A proline sits within a helix of the target, a MarR family DNA-binding transcriptional regulator, offering its ring as a small nonpolar surface. Around it lie a methionine, alanines and another proline, bordered by glutamines and acidic residues. A 67-residue minibinder is modelled with two helices against this site.

The target sequence: MAIQKELLEDIDGRCNCLAARKASRYLTAAYDQALAPADLRATQFSILYKLAKDGPLTIGDLAAAMAMDRTTLSTNLKPLERDGLIEMVPGQDRRVRMVVITDAGVARYRTALPMWQAVQQEFEGNYGEKRAVALRNALRNVLNSGFSPWADGDGATAKD

The starting binder: NEEEKKKIRRRLRALERLIARFIRLIEKMEASSGGGSSKEKIEKAKDNLEALVAVYDELAEKLKALN

Structure prediction before any mutation:
Amino acid sequence: MAIQKELLEDIDGRCNCLAARKASRYLTAAYDQALAPADLRATQFSILYKLAKDGPLTIGDLAAAMAMDRTTLSTNLKPLERDGLIEMVPGQDRRVRMVVITDAGVARYRTALPMWQAVQQEFEGNYGEKRAVALRNALRNVLNSGFSPWADGDGATAKD
Amino acid sequence: NEEEKKKIRRRLRALERLIARFIRLIEKMEASSGGGSSKEKIEKAKDNLEALVAVYDELAEKLKALN
């Protein structure tokens, strides 16, 4: 079985999506390993951080903050709720549910902080601190690229 | 119970590995004579190591209390 080589694009070299996905998988594996002693995965740590920082959020607002669709976020919230690290409470409008970090969730986040700091320092020590800043800036610029062919202009604030 | 003890033992082993890696990082930082890595960064790393050890000790005490 052979694919004619003249028909192949250099996807490994050019695809923005594949490049970002490989980098994300690499870092997620490293951060998951570092956070394992706190019984947290990297995404869970970030969710707890957002709730500790911003207070109660609707599922829609938290999903936007995490750059996740609502279904993916809801799946990620289930283990946190099961373990008592977050809870769902009614908002001012009782039809709206708010995600709230619990005291146990705050404690777990604080336990995990030195583990996160350890992997941050190890990565930046090997990769380069200035290079890491540049990487984070480039990734943030992707989110602000003006490329949103599937969303309206205010999708980050109103969707779901 | 026995399931909770198993979870704590796993966490302790994972934390032991993380601490060992972080000690090697600090040793590397100290061996880098004078680089941009200031004494302040090494001191902060050692403070973070103390925080990791405190978590280990707390988990170890929790395991002991279940026996």

Nothing here is measured in a lab: the structures are computed, and each outcome reflects how a prediction model rates the interface. Each trial mutates the current lead, initially the starting binder.

## Trial 1: V55Q

Is the V55Q variant a stronger binder than the current lead, or a weaker one? A weaker one, the prediction says. On the binder's second helix, V55 rests against the target's T111. Glutamine trades that packing for a hydrogen bond to the T111 backbone, while binder R11 loses its packing against target P37. The new bond apparently doesn't repay the lost nonpolar contact, and valine stays.

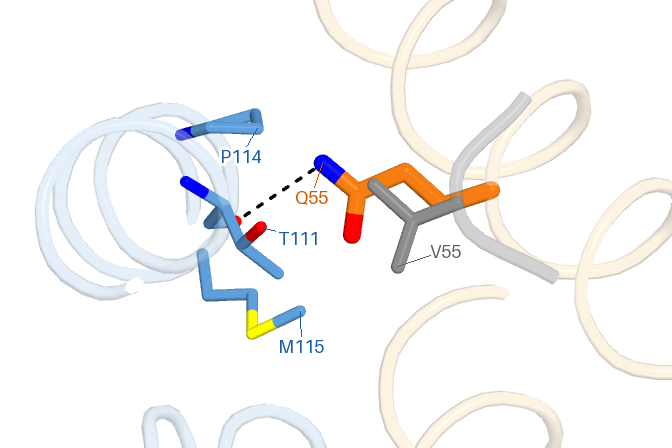
V55Q beside target T111, P114 and M115, with the old side chain in gray, the new one in orange and target residues in blue. Each close-up shows one of several predicted models, with close polar atoms joined by dashes; only those that persist from model to model count as bonds in the text.

## Trial 2: L25Q

Would L25Q be a step backward? No, in the prediction it is more like standing still. L25, on the binder's first helix, lies across the target's Q121 and E122, and glutamine keeps only the E122 contact. This polar part of the site seems to accept either side chain. The lead keeps leucine.

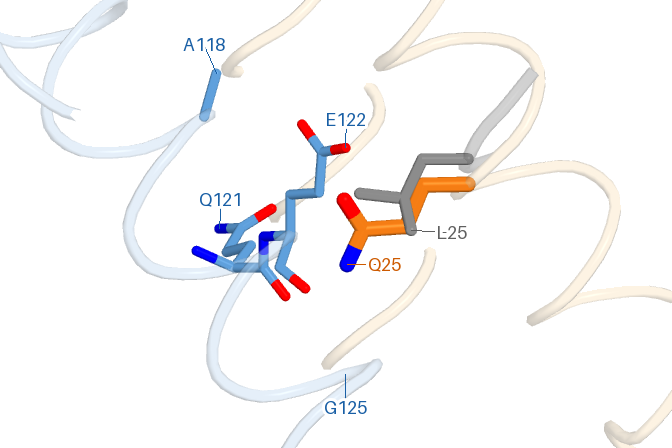
L25Q with target A118, Q121, E122 and G125.

## Trial 3: K28R

Should we worry that K28R might wreck binding? No, it seems to leave predicted binding alone. The lysine, on the first helix, only grazes the target's N126, and arginine finds no lasting partner. The swap keeps the charge and has little contact to lose. It is not adopted in this trial.

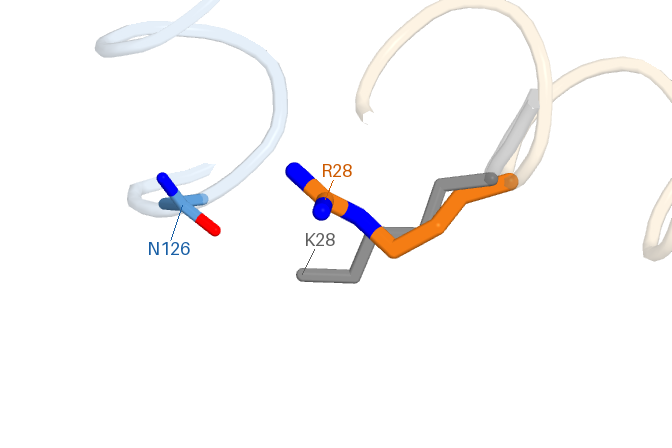
K28R near target N126.

## Trial 4: N48S

Could N48S weaken the interaction? Yes, it is predicted to weaken it greatly. From the second helix, N48 hydrogen-bonds to the backbone of the target's P114 and sits against P114 and Q117. Serine may be too small to fill that role, but the variant cannot be placed reliably on the target, so there are no new contacts to check. Asparagine remains.

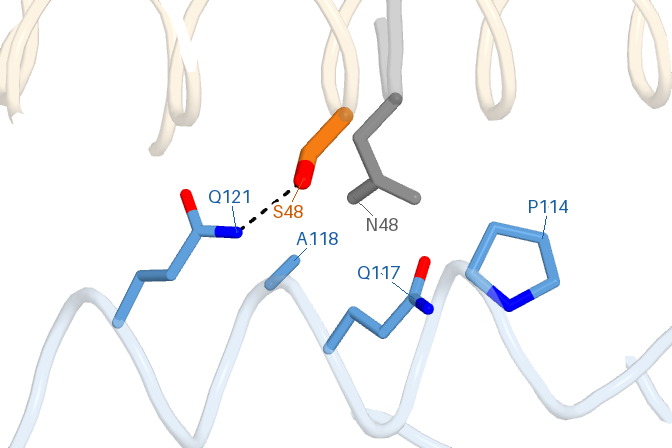
N48S with target P114, Q117, A118 and Q121.

## Trial 5: F22Q, K28R and K44R

If F22Q, K28R and K44R were the only differences from the current lead, would binding remain the same? No, it is predicted to increase, and all three carry forward.

On the first helix, F22 leans on the target's A118 and Q121. Glutamine keeps the A118 contact and hydrogen-bonds to Q121, which a phenyl ring cannot do. Binder R28 now hydrogen-bonds to target N126. On the second helix, R44 brushes target Q121, where lysine had no regular partner. Binder L18 also gains contact with target A118. K28R made little difference alone, but the others are not tested separately, so the credit belongs to the combination.

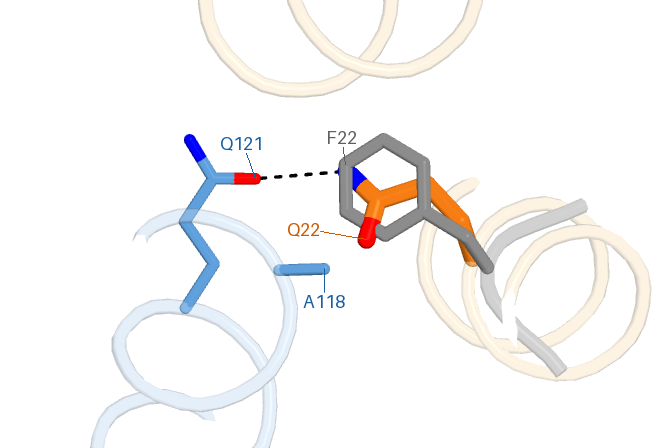
F22Q with target A118 and Q121.

## Trial 6: N48T

True or false: the N48T variant and the current lead bind about equally? False; the variant is predicted to bind better, and it becomes the lead. Threonine gives up the backbone hydrogen bond to the target's P114 but bonds to Q117 and Q121, and its packing spreads from P114 and Q117 to include A118 and Q121. Serine also has a hydroxyl yet fared badly in the starting binder, so threonine's extra methyl group may help seat it.

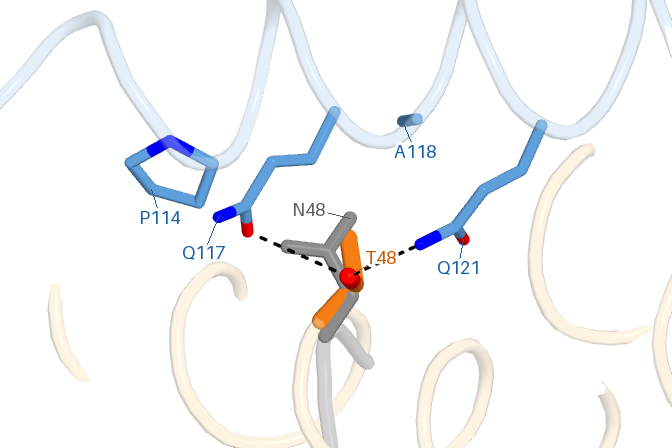
N48T with target P114, Q117, A118 and Q121.

## Trial 7: L18P

Which better describes the L18P variant, stronger or weaker than the current lead? Far weaker, as modelled. L18 reaches from the first helix into a nonpolar patch formed by the target's A34, M115 and A118. Proline leaves that patch and merely skims target P37. Binder R11 also loses its packing on P37, though binder K41 gains some on target E129. Proline lacks a backbone NH and probably strains the helix too. Leucine stays.

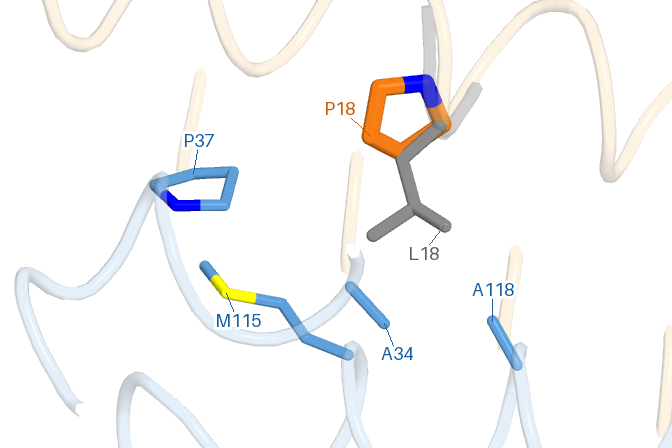
L18P with target A34, P37, M115 and A118.

## Trial 8: L15F

Would L15F set this binder back? Yes, predicted binding worsens sharply. L15, on the first helix, touches the target's P37. Phenylalanine keeps that contact and reaches target M115 as well, but binder V55 comes away from target T111. The bulky ring may crowd the interface and shift its neighbours, and it is not kept.

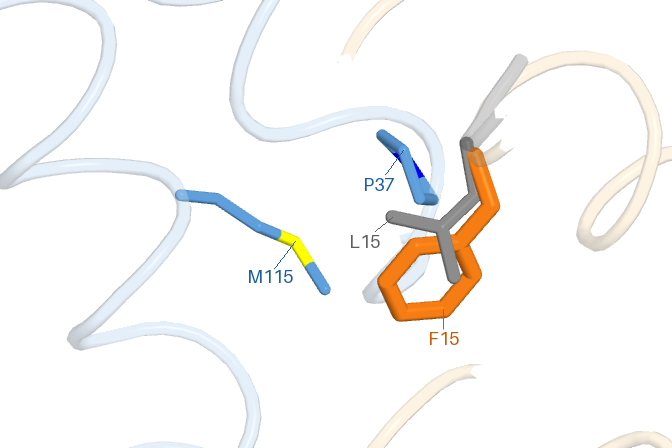
L15F with target P37 and M115.

## Trial 9: L15V

Is there reason to fear that L15V harms binding? Yes, binding is predicted to worsen. Valine still meets the target's P37, but binder L18 loses target A118. Extra bulk cannot be the cause, since valine is smaller than leucine. Its branching next to the backbone may fit this helical position poorly. The lead is unchanged.

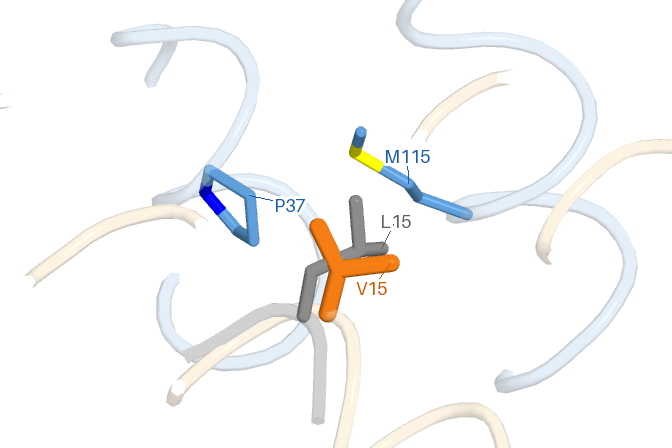
L15V with target P37 and M115.

## Trial 10: L18Y

Could L18Y loosen the binder's hold? Yes, the prediction is a weaker interaction. Tyrosine keeps the target's A34 and picks up Q33, but abandons M115 and A118. Its long, polar-tipped ring seems unable to settle into the patch that leucine fills, so L18 stays.

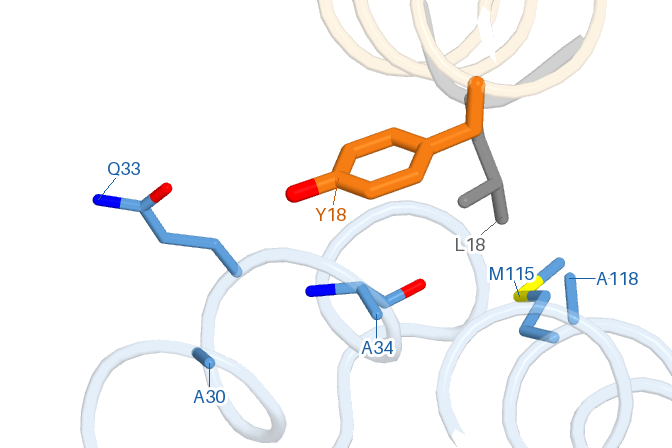
L18Y with target A30, Q33, A34, M115 and A118.

## Trial 11: R11Y, T48Q and V55S

With R11Y, T48Q and V55S as the only changes, would binding stay the same? No, it is expected to fall steeply. In the lead, R11 lies against the target's P37 and forms a salt bridge with D39, T48 hydrogen-bonds to target Q117 and Q121, and V55 covers target T111. The mutations remove a charge, lengthen a compact side chain and replace a nonpolar one. No trustworthy model of the complex emerges, so blame cannot be divided, and all three are dropped.

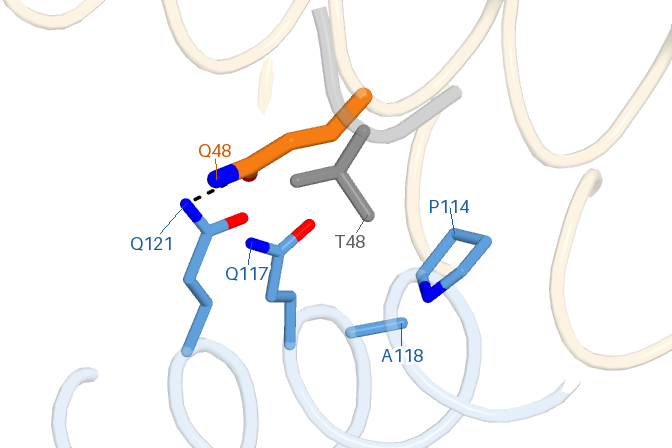
T48Q with target P114, Q117, A118 and Q121.

## Trial 12: L52T

The L52T variant binds about as well as the current lead: true or false? False; its computed binding is worse. L52, on the second helix, covers the target's P114 and M115, while threonine hardly reaches P114. Binder V55 gains contact with target M115, but hydrogen bonds disappear between binder Q22 and target Q121, and between binder T48 and target Q117. Leucine's nonpolar reach may help keep those neighbours aligned, and it is retained.

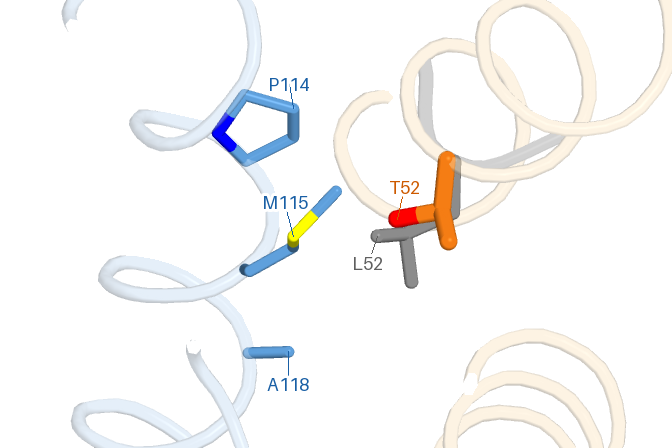
L52T with target P114, M115 and A118.

## Trial 13: L52K

Does L52K make a stronger binder or a weaker one? A much weaker one, by prediction. Lysine brings a charge to the spot where leucine meets the target's nonpolar P114 and M115. Burying that charge is probably costly, although the variant has no dependable bound arrangement to inspect. The lead keeps L52.

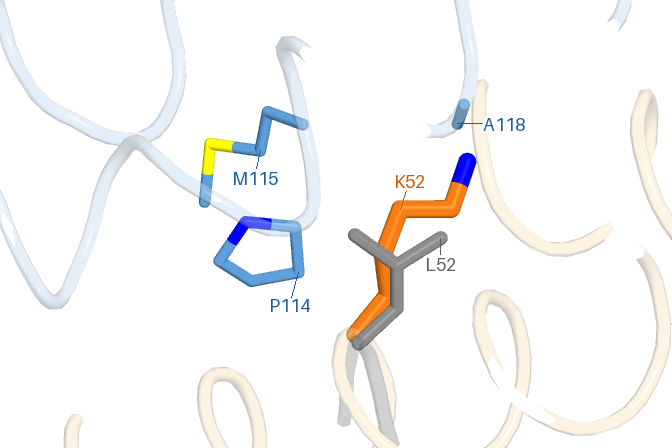
L52K with target P114, M115 and A118.

## Trial 14: R28Q

Would R28Q be a step backward? No, predicted binding stands about where it was. The hydrogen bond from R28 to the target's N126 goes, and glutamine makes no persistent contact in its place. As in the lone K28R trial, this position appears to matter little. Arginine stays in the lead.

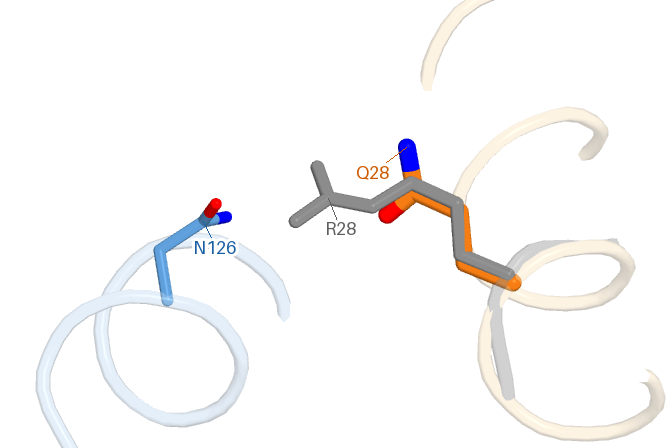
R28Q near target N126.

## Trial 15: L15G

Should we worry about L15G wrecking binding? No, it is predicted to enhance it, and the variant becomes the lead. Glycine retains only a trace of leucine's contact with the target's P37, but other contacts form: binder K7 with target D39, binder A14 with target A36, and binder V55 with target M115.

Glycine usually destabilizes a helix, yet removing this side chain may let the surfaces settle closer. That would fit phenylalanine's poor showing. Valine's loss shows that merely shrinking the side chain is not enough.

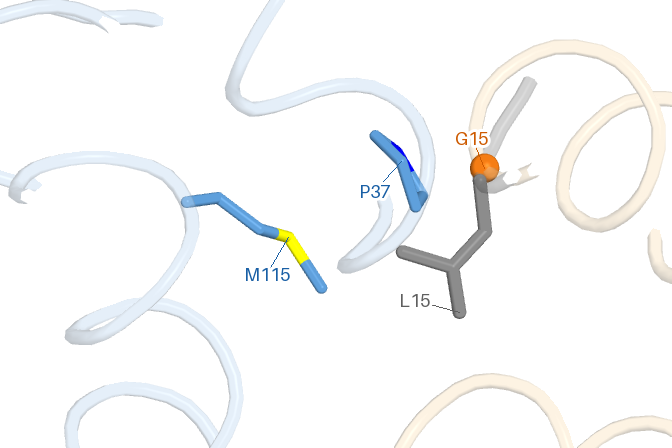
L15G with target P37 and M115.

## Trial 16: K7A, R28Q and L52M

Could K7A, R28Q and L52M together weaken the interaction? Yes, the modelled interaction is weaker. On the first helix, alanine removes K7's salt bridge with target D39, and R28Q removes the hydrogen bond to target N126. Binder M52 keeps target P114 but exchanges M115 for A118. R28Q alone was neutral in the previous lead, which casts suspicion on the other two without separating them. None is kept.

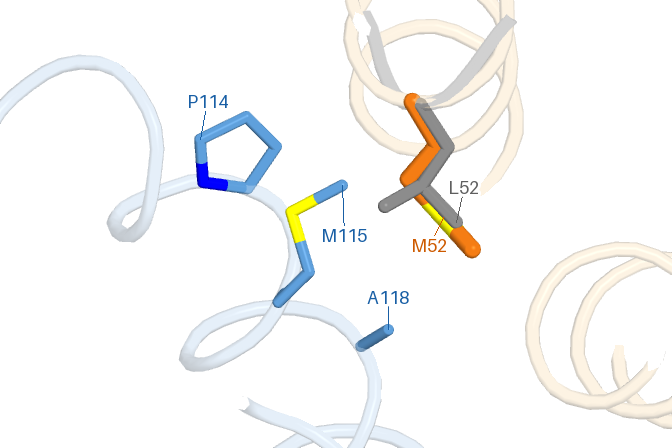
L52M with target P114, M115 and A118.

## What this target wants

The best design is the lead from trial 15, carrying L15G, F22Q, K28R, K44R and N48T. It is predicted to bind far better than the starting binder, and its interface is modelled with confidence.

Its sequence: NEEEKKKIRRRLRAGERLIARQIRLIERMEASSGGGSSKEKIERAKDTLEALVAVYDELAEKLKALN

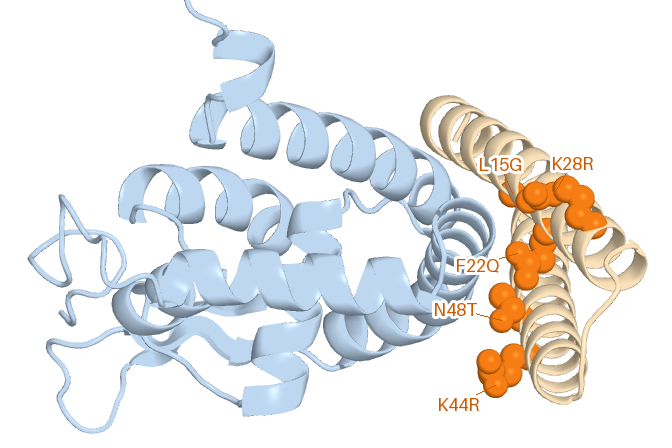
The whole final complex, with the target in pale blue, the binder in pale orange and the side chains that differ from the start as orange spheres.

The predictions favor a nonpolar centre, with binder leucines at 18 and 52 covering the target's A34, P114, M115 and A118, and valine at 55 against target T111 and M115. Beside it, they favor threonine at binder position 48, packing closely while hydrogen-bonding to target Q117 and Q121. At binder position 15, opposite target P37, glycine does best of the residues tried.

Around that centre, the final model pairs binder K7, R21 and K41 with the target's acidic D39, E122 and E129, respectively. Binder R11 hydrogen-bonds to the target's P37 backbone, and binder Q22 to target Q121. None of these binder residues is tested alone, while positions 25 and 28 tolerate the single swaps tried.

The predictions argue against proline or tyrosine at binder position 18, phenylalanine or valine at 15, serine at 48, threonine or lysine at 52, and glutamine at 55.